# A minibinder for a DUF4145 domain-containing protein from Bacteroidales

Target sequence: MMDIDVFVARIENFTEITASEAIPFFGYYLTKIKNNTSFTAKDIEECFIALSIPKYSNISAYLTKAVKKKTFVKNKQGGYNISLAESRRIDEILNIPRKIVLSSNLFPLELFDGTRDYLRKTARQAILCYDIEAYDACLVMVRRILETLIIELFEKKGISERIKNANGYYMFCGDLIDELLKEKILWTIGRNTVQALPSIKTKGDLSAHNRRFNAKKSDIDQLKDGLRITIEELIHLIDYSIH

Starting binder sequence: MKEAIKILDDYFEGKITLKELIRKLKEQGFSESEIQIIVKTLKKLEARKVEIELMKDLLEYFFNFINR

The predicted pose of the binder on its target:
Amino acid sequence: MMDIDVFVARIENFTEITASEAIPFFGYYLTKIKNNTSFTAKDIEECFIALSIPKYSNISAYLTKAVKKKTFVKNKQGGYNISLAESRRIDEILNIPRKIVLSSNLFPLELFDGTRDYLRKTARQAILCYDIEAYDACLVMVRRILETLIIELFEKKGISERIKNANGYYMFCGDLIDELLKEKILWTIGRNTVQALPSIKTKGDLSAHNRRFNAKKSDIDQLKDGLRITIEELIHLIDYSIH
Amino acid sequence: MKEAIKILDDYFEGKITLKELIRKLKEQGFSESEIQIIVKTLKKLEARKVEIELMKDLLEYFFNFINR
């Protein structure tokens, strides 16, 4: 639970506001942060005491006037709550984070339905990176998705030793793609996927090894159709739904 | 990696500045290019006012991915 000291630190210029201006913030804290169902004049007084600041002289009178002004509302039991309008005003002052709704512009999250939880979580993060225009991070997440899918395919087929280096560690994205394409007996890679992989490998390698590389939206958009096809094919080859 | 996650927590709690975050990540062995990506992503998240828990989720996945 957030202490009142931490809460008021989020308020720009709190040390410069008057005691009367502080009371709406305390009402907000008690109900929206501390989750009390309501507050009393004593609860507001305790906020002043906890912060060691001069309290308002007649809090009860303030609360009565605040109800008339519709800053606060009074409940049936004689307690107080913050009004919806005042809650929204304080939300704006605090810059309360906005909910991010993930798009399907990179790929639909549903593409990963039926896969493992960590794959779905990584896909969600790739979509978030694309939606916030964090394209370097988006390419990193895309590379991780592909690495995971290729590794799981080799593990599913019982040939994971073929994708380990001399030290026993799994290969990275470019080498994993090469090994994926070398195998001709246990699976057949579709033509569209074969055509898409070189560009994905190149951009993945650039983001990992070239400090001058600064990914742009166009770098992702050129890849995303091939990426969707590749992901669909790998998920199909792995066959998470059987069994 | 536990240390990188604690450094991030300290940043979001306001205990360290962005410059201190960068310095501490360098001390943990992150490369300049890795730190550049982390900082650019953090700035994009903050500009969009993304919830802190979602920011932490994304960056923790990113840290785990980078350090494998």
């Amino acid at each position: 639970m957030m202490d009142i000291d931490v809460f008021v630190a989020r308020i720009e210029n709190f040390t410069e506001i008057t005691a009367s201006e502080a009371i709406p913030f305390f009402g907000y804290y008690l109900t929206k942060i501390k989750n009390n169902t309501s507050f009393t004049a004593k609860d507001i007084e305790e906020c002043f005491i906890a912060l060691s600041i001069p309290k308002y002289s007649n809090i009860s009178a303030y609360l009565t006037k605040a109800v008339k002004k519709k800053t606060f509302v009074k409940n049936k039991q004689g307690g107080y709550n913050i009004s919806l309008a005042e809650s929204r005003r304080i939300d704006e002052i605090l810059n309360i984070p906005r909910k991010i709704v993930l798009s399907s512009n990179l790929f639909p999250l549903e593409l990963f339905d039926g896969t493992r939880d960590y794959l779905r979580k990584t896909a969600r993060q790739a979509i978030l990176c694309y939606d916030i225009e964090a394209y370097d991070a988006c390419l990193v997440m895309v590379r991780r998705i592909l690495e995971t899918l290729i590794i799981e395919l080799f593990e599913k087929k019982g040939i994971s030793e073929r994708i380990k280096n001399a030290n026993g560690y799994y290969m990275f994205c470019g080498d994993l793609i090469d090994e994926l394409l070398k195998e001709k007996i246990l699976w057949t890679i579709g033509r569209n996927t074969v055509q898409a992989l070189p560009s994905i490998k190149t951009k993945g390698d650039l983001s990992a090894h070239n400090r001058r590389f600064n990914a742009k939206k166009s770098d992702i958009d050129q890849l995303k159709d091939g990426l969707r096809i590749t992901i669909e094919e790998l998920i199909h080859l792995i066959d998470y739904s059987i069994h | 990696m536990k240390e990188a996650i604690k450094i991030l927590d300290d940043y979001f709690e306001g205990k360290i500045t962005l410059k201190e975050l960068i310095r501490k990540l360098k001390e943990q062995g992150f490369s300049e290019s890795e730190i550049q990506i982390i900082v650019k992503t953090l700035k994009k998240l903050e500009a969009r006012k993304v919830e802190i828990e979602l920011m932490k989720d994304l960056l923790e996945y990113f840290f785990n991915f980078i350090n494998r």

All structures and effects described here come from computational prediction and may not match real binding.

## Along the binder's fourth helix

The first candidate changes leucine 54 to glutamate in the binder's fourth helix, where the leucine rests against the target's Leu128. The edited binder should bind the target more tightly than the starting design, and it becomes the current lead.

Glu54 forms a salt bridge with the target's Arg124, while several contacts elsewhere shift. A carboxylate is a reasonable partner for this arginine, but the gain may owe as much to removing a poorly suited leucine as to adding the charge.

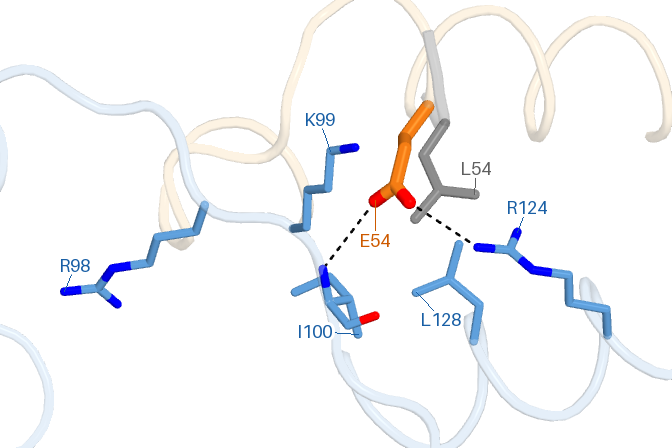
Leucine 54 to glutamate, with the old side chain in gray, the new one in orange and the target's residues, including Arg124 and Leu128, in blue. Each close-up shows one of several predicted models, with close polar atoms joined by dashes; the description keeps to bonds found in a majority of the models.

Two turns along the same helix, the next candidate changes phenylalanine 62 to leucine. In the current lead, the ring lies against the target's Val140. This edit is predicted to increase affinity by a large margin, and it is carried forward.

Leu62 touches both Ala137 and Val140 of the target. These small nonpolar residues probably form a surface that accommodates a compact aliphatic side chain more easily than a broad, rigid ring.

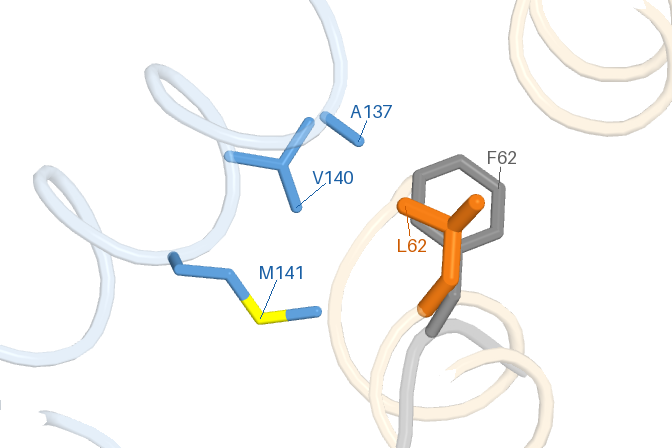
Phenylalanine 62 to leucine, beside the target's Ala137, Val140 and Met141.

## The third helix near the target's Arg211

In the binder's third helix, a candidate changes serine 33 to tyrosine. The serine sits against Arg211 in a target loop. Predicted affinity is essentially unaltered, so the current lead stays.

Tyr33 keeps the Arg211 contact and adds a hydrogen bond to the backbone of the target's Phe213. At the rim of an interface, such a bond may do little more than replace one with water.

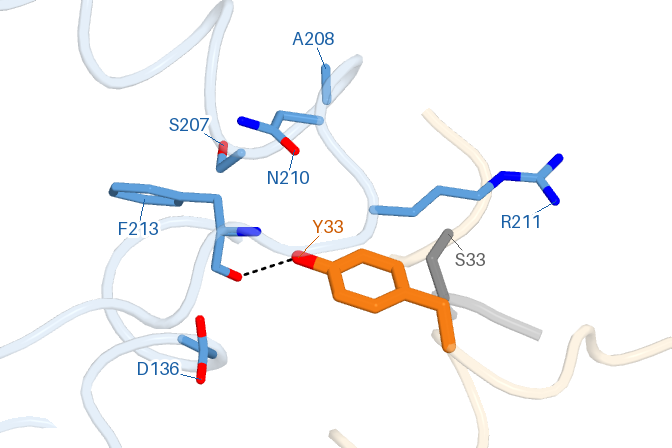
Serine 33 to tyrosine, near the target's Arg211 and Phe213.

One turn further on, the edit is glutamine 36 to histidine, replacing a side chain that only grazes the target's Arg211. This candidate should bind about as well as the current lead and is not adopted.

His36 makes no lasting contact with the target. With so little interaction from either residue, the position probably has little influence on the interface.

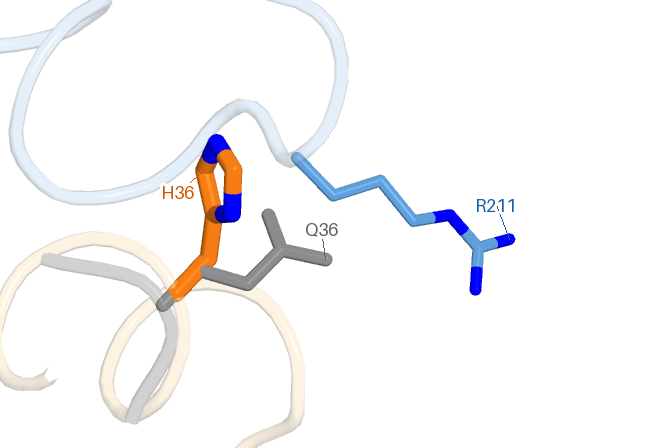
Glutamine 36 to histidine, with the target's Arg211.

## Across both helices and their connecting loop

Back in the fourth helix, a candidate changes tyrosine 61 to serine. The tyrosine spreads over the target's Lys121, Thr122, Gln125 and Met141. Introducing serine raises the predicted affinity, and this design becomes the current lead, with Glu54 and Leu62 retained.

Ser61 hydrogen-bonds to Gln125 and still touches Met141, but gives up Lys121 and Thr122. A small hydroxyl side chain may suit this partly polar site because it can pair with the glutamine without crowding its neighbors. Touching more of the target does not always mean fitting it better.

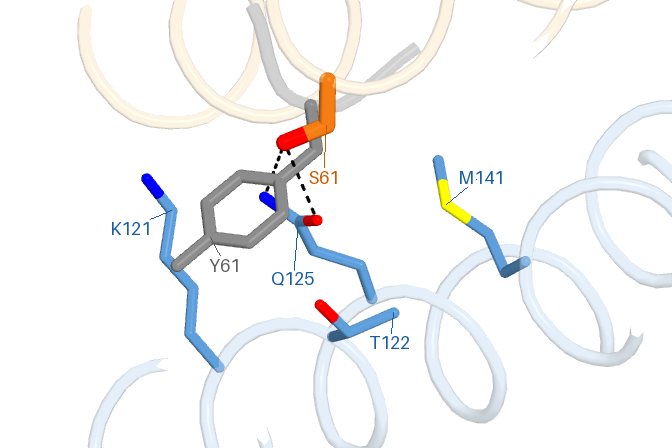
Tyrosine 61 to serine, among the target's Lys121, Thr122, Gln125 and Met141.

At the end of the third helix, the next edit is arginine 48 to lysine. The arginine hydrogen-bonds to the backbone of the target's Asp131, leans on Ile132 and forms a salt bridge with Glu133. Expected affinity stays about level, and the arginine is kept.

Lys48 retains only the Ile132 contact, while the binder's Lys44 comes to touch Glu133. The arginine's polar bonds therefore appear dispensable, perhaps because lysine preserves both the positive charge and a carbon chain to lay against the isoleucine.

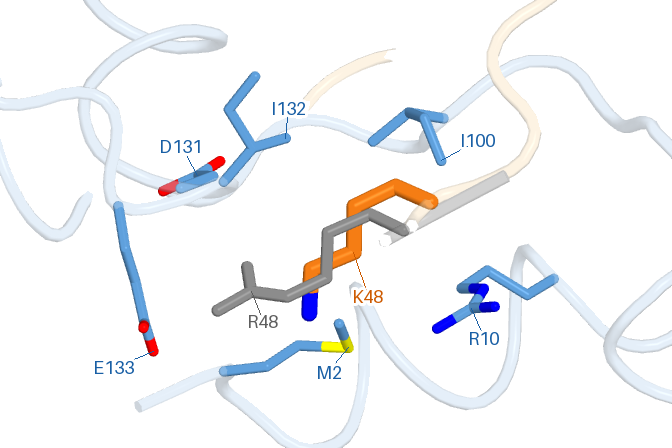
Arginine 48 to lysine, beside the target's Asp131, Ile132 and Glu133.

Another candidate changes aspartate 57 to glutamate in the fourth helix, where the aspartate forms a salt bridge with the target's Lys121. The resulting binder should hold the target about as firmly as the current lead, which remains in place.

Glu57 lies against Lys121 without the salt bridge and makes a hydrogen bond from its backbone to the target's Gln125. The longer acid seems to trade one modest interaction for another.

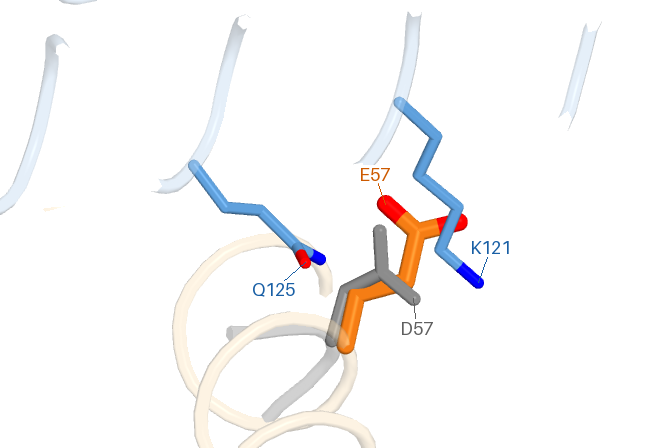
Aspartate 57 to glutamate, with the target's Lys121 and Gln125.

Returning to the third helix, a candidate changes serine 33 to glycine, removing the side chain that meets the target's Arg211. The edit leaves predicted affinity largely unchanged and is not carried forward.

Gly33 makes only glancing contact with Arg211. Since neither enlarging nor removing the side chain matters much, this contact probably contributes little.

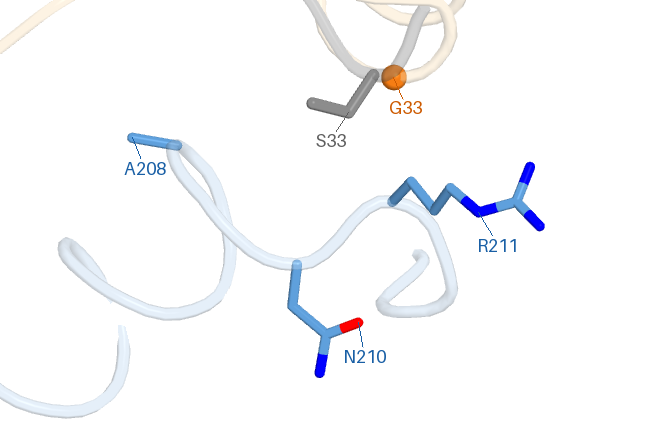
Serine 33 to glycine, near the target's Ala208, Asn210 and Arg211.

The following candidate changes leucine 62 to phenylalanine, restoring the original ring now that the binder has Ser61 next door. The leucine contacts the target's Ala137 and Val140. Modelled affinity falls, so Leu62 stays.

Phe62 reaches the same target residues, but the binder's Arg48 loses its salt bridge with the target's Glu133, and the binder's Glu51 loses touch with the target's Pro97. The ring may shift how the whole binder sits. Leucine is favored with either tyrosine or serine at position 61, and the preference seems to concern shape more than which residues are touched.

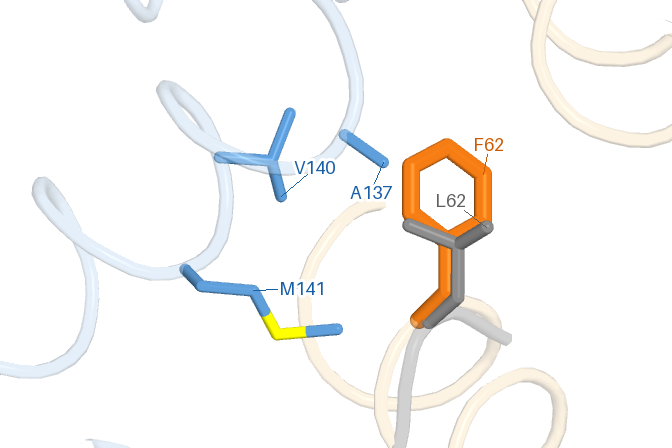
Leucine 62 to phenylalanine, against the target's Ala137, Val140 and Met141.

In the loop between the two helices, a candidate changes lysine 49 to arginine. The lysine's backbone hydrogen-bonds to the backbone of the target's Arg98. This binder should bind much like the current lead and does not replace it.

Arg49 keeps that bond, adds one to the backbone of the target's Ile96, and rests on Pro97 and Arg98. It also brings its positive charge close to that of Arg98, so repulsion may offset the added contacts.

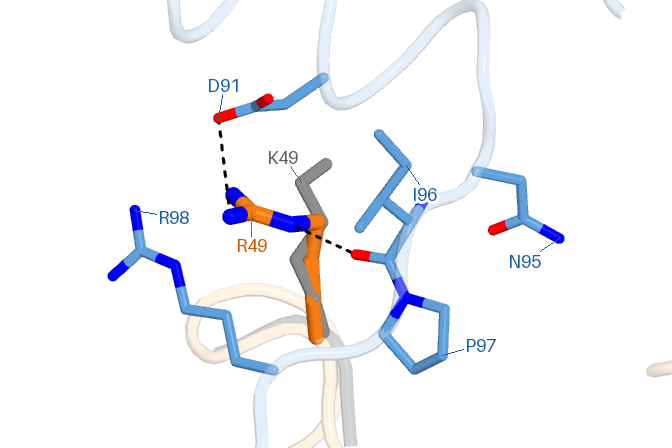
Lysine 49 to arginine, along the target's Ile96, Pro97 and Arg98.

The next edit is isoleucine 37 to aspartate in the third helix, where the isoleucine lies against the target's Asp136. Introducing it lowers the predicted affinity, and the isoleucine is retained.

Asp37 places a negative charge near Asp136. Among other shifts, the binder's Thr41 loses contact with the target's Ala137, and its Arg48 no longer forms a salt bridge with Glu133. Repulsion between the acids, together with the loss of nonpolar contact, is the likely cause.

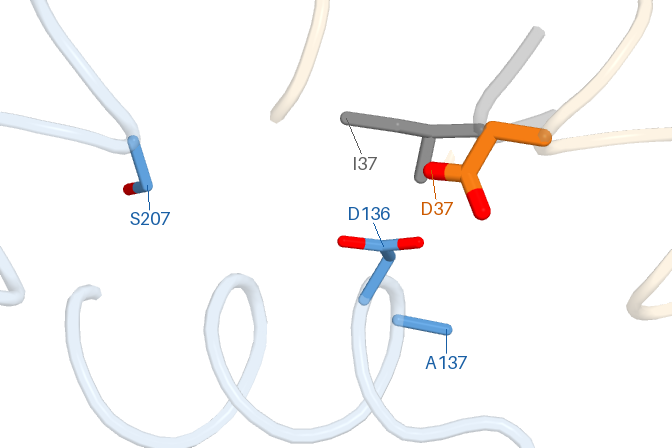
Isoleucine 37 to aspartate, near the target's Asp136, Ala137 and Ser207.

In the connecting loop again, a candidate changes glutamate 51 to aspartate. The glutamate lies along the target's Pro97 and Arg98. Computed affinity is about the same, and the current lead is unchanged.

The shorter Asp51 loses Pro97 and only brushes Arg98. The glutamate's contacts with this target loop probably add little.

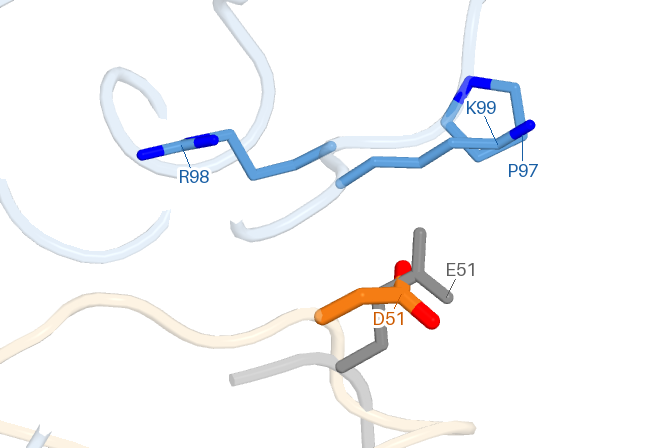
Glutamate 51 to aspartate, beside the target's Pro97, Arg98 and Lys99.

A further candidate changes serine 33 to threonine, again at the binder's contact with the target's Arg211. It should bind about as strongly as the current lead, so the serine remains.

Thr33 keeps the contact and gains a hydrogen bond to the backbone of Arg211. Serine, tyrosine, glycine and threonine all perform alike here, which suggests a permissive edge position.

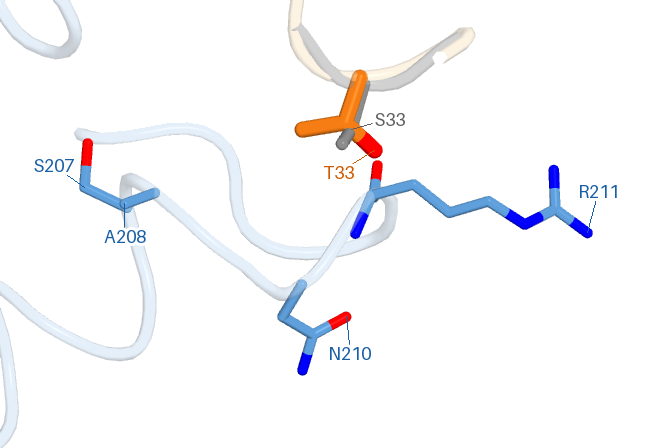
Serine 33 to threonine, with the target's Ser207, Asn210 and Arg211.

## The fourth helix from Arg124 to Arg144 of the target

Near the binder's C-terminus, a candidate changes phenylalanine 65 to tyrosine. The ring sits against the target's Met141 and Arg144, and the residue's backbone hydrogen-bonds to Arg143. The edit has no clear effect on predicted affinity and is not kept.

Tyr65 preserves these interactions and also reaches the target's Thr122, forming a hydrogen bond. The shared ring probably does the useful work, while the new bond may only repay the cost of taking the hydroxyl out of water.

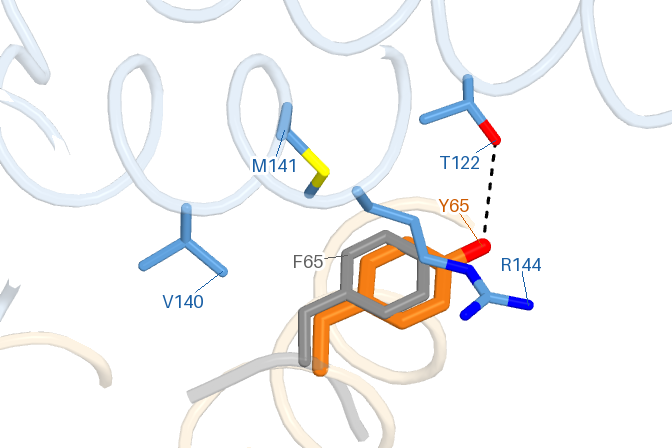
Phenylalanine 65 to tyrosine, among the target's Thr122, Val140, Met141 and Arg144.

The neighboring edit is isoleucine 66 to leucine, at a residue that only skims the target's Val140 and Arg143. Expected affinity is similar to that of the current lead, which stays.

Leu66 settles against Val140, and the binder's Phe65 now touches it too. The binder's Leu62 already contacts this valine, so further coverage may have little to offer.

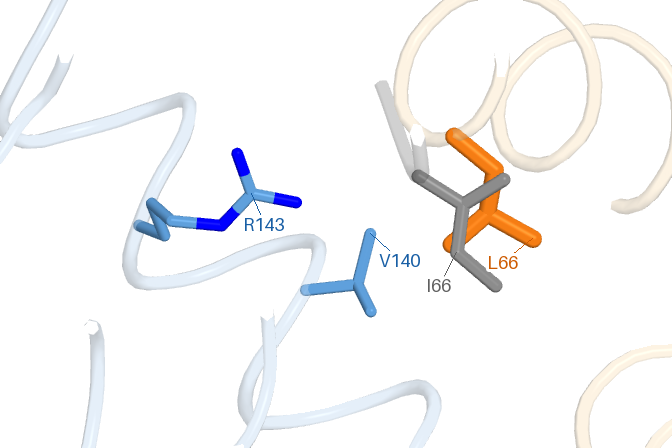
Isoleucine 66 to leucine, near the target's Val140 and Arg143.

At the other end of the helix, a candidate changes glutamate 54 to valine. In the current lead, the glutamate forms a salt bridge with the target's Arg124 and also touches Leu128. The valine version should bind about equally well, and Glu54 is kept.

Val54 has no salt bridge and makes only faint contact with Leu128. The bridge is therefore not essential in this design. The earlier gain may have come from removing leucine, or the later edits may have made the position less sensitive; the contacts do not settle which.

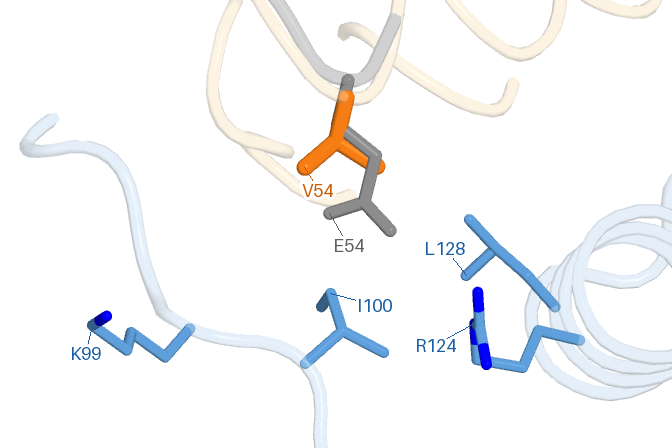
Glutamate 54 to valine, beside the target's Arg124 and Leu128.

## The whole interface

The best design overall combines leucine 54 to glutamate, phenylalanine 62 to leucine and tyrosine 61 to serine, all in the fourth helix. Its interface is modelled with confidence, and it is predicted to bind far more strongly than the starting design.

Final binder sequence: MKEAIKILDDYFEGKITLKELIRKLKEQGFSESEIQIIVKTLKKLEARKVEIEEMKDLLESLFNFINR

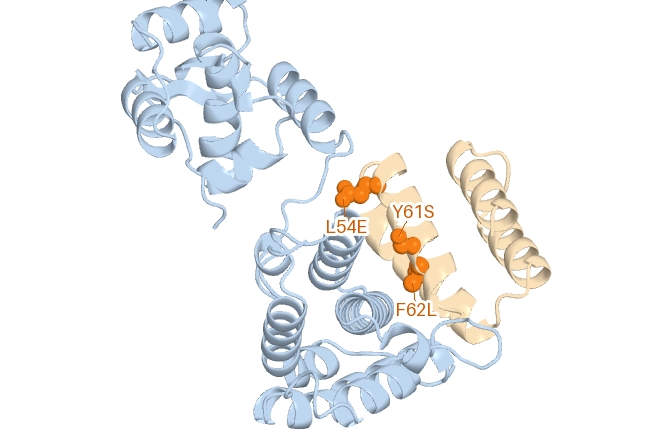
The final complex, with the target in pale blue, the binder in pale orange and the side chains that differ from the start as orange spheres.

The predictions favor a fourth helix with compact side chains at its center. The strongest preference is at binder position 62, where leucine suits the target's Ala137 and Val140 better than phenylalanine. At position 61, a small, polar serine facing Gln125 and Met141 is preferred to tyrosine. Position 54 favors glutamate over the original leucine, although valine serves as well in the final design. Around these, the binder's Leu58 covers the target's Gln125, Leu128, Cys129 and Met141, a role no edit tests, and either phenylalanine or tyrosine at position 65 can lie against Met141 and Arg144.

In the third helix, the predictions favor an uncharged isoleucine over aspartate at position 37, beside the target's Asp136, with which the binder's Lys40 already forms a salt bridge. The binder's Lys44, Leu45 and Arg48 gather around the target's Ile132, and lysine can stand in at position 48. Positions 33, 36, 49, 51, 57 and 66 tolerate the replacements tried, and extra hydrogen bonds at the margins bring no predicted gain. The features to avoid are bulky rings at positions 61 and 62 and a negative charge at position 37.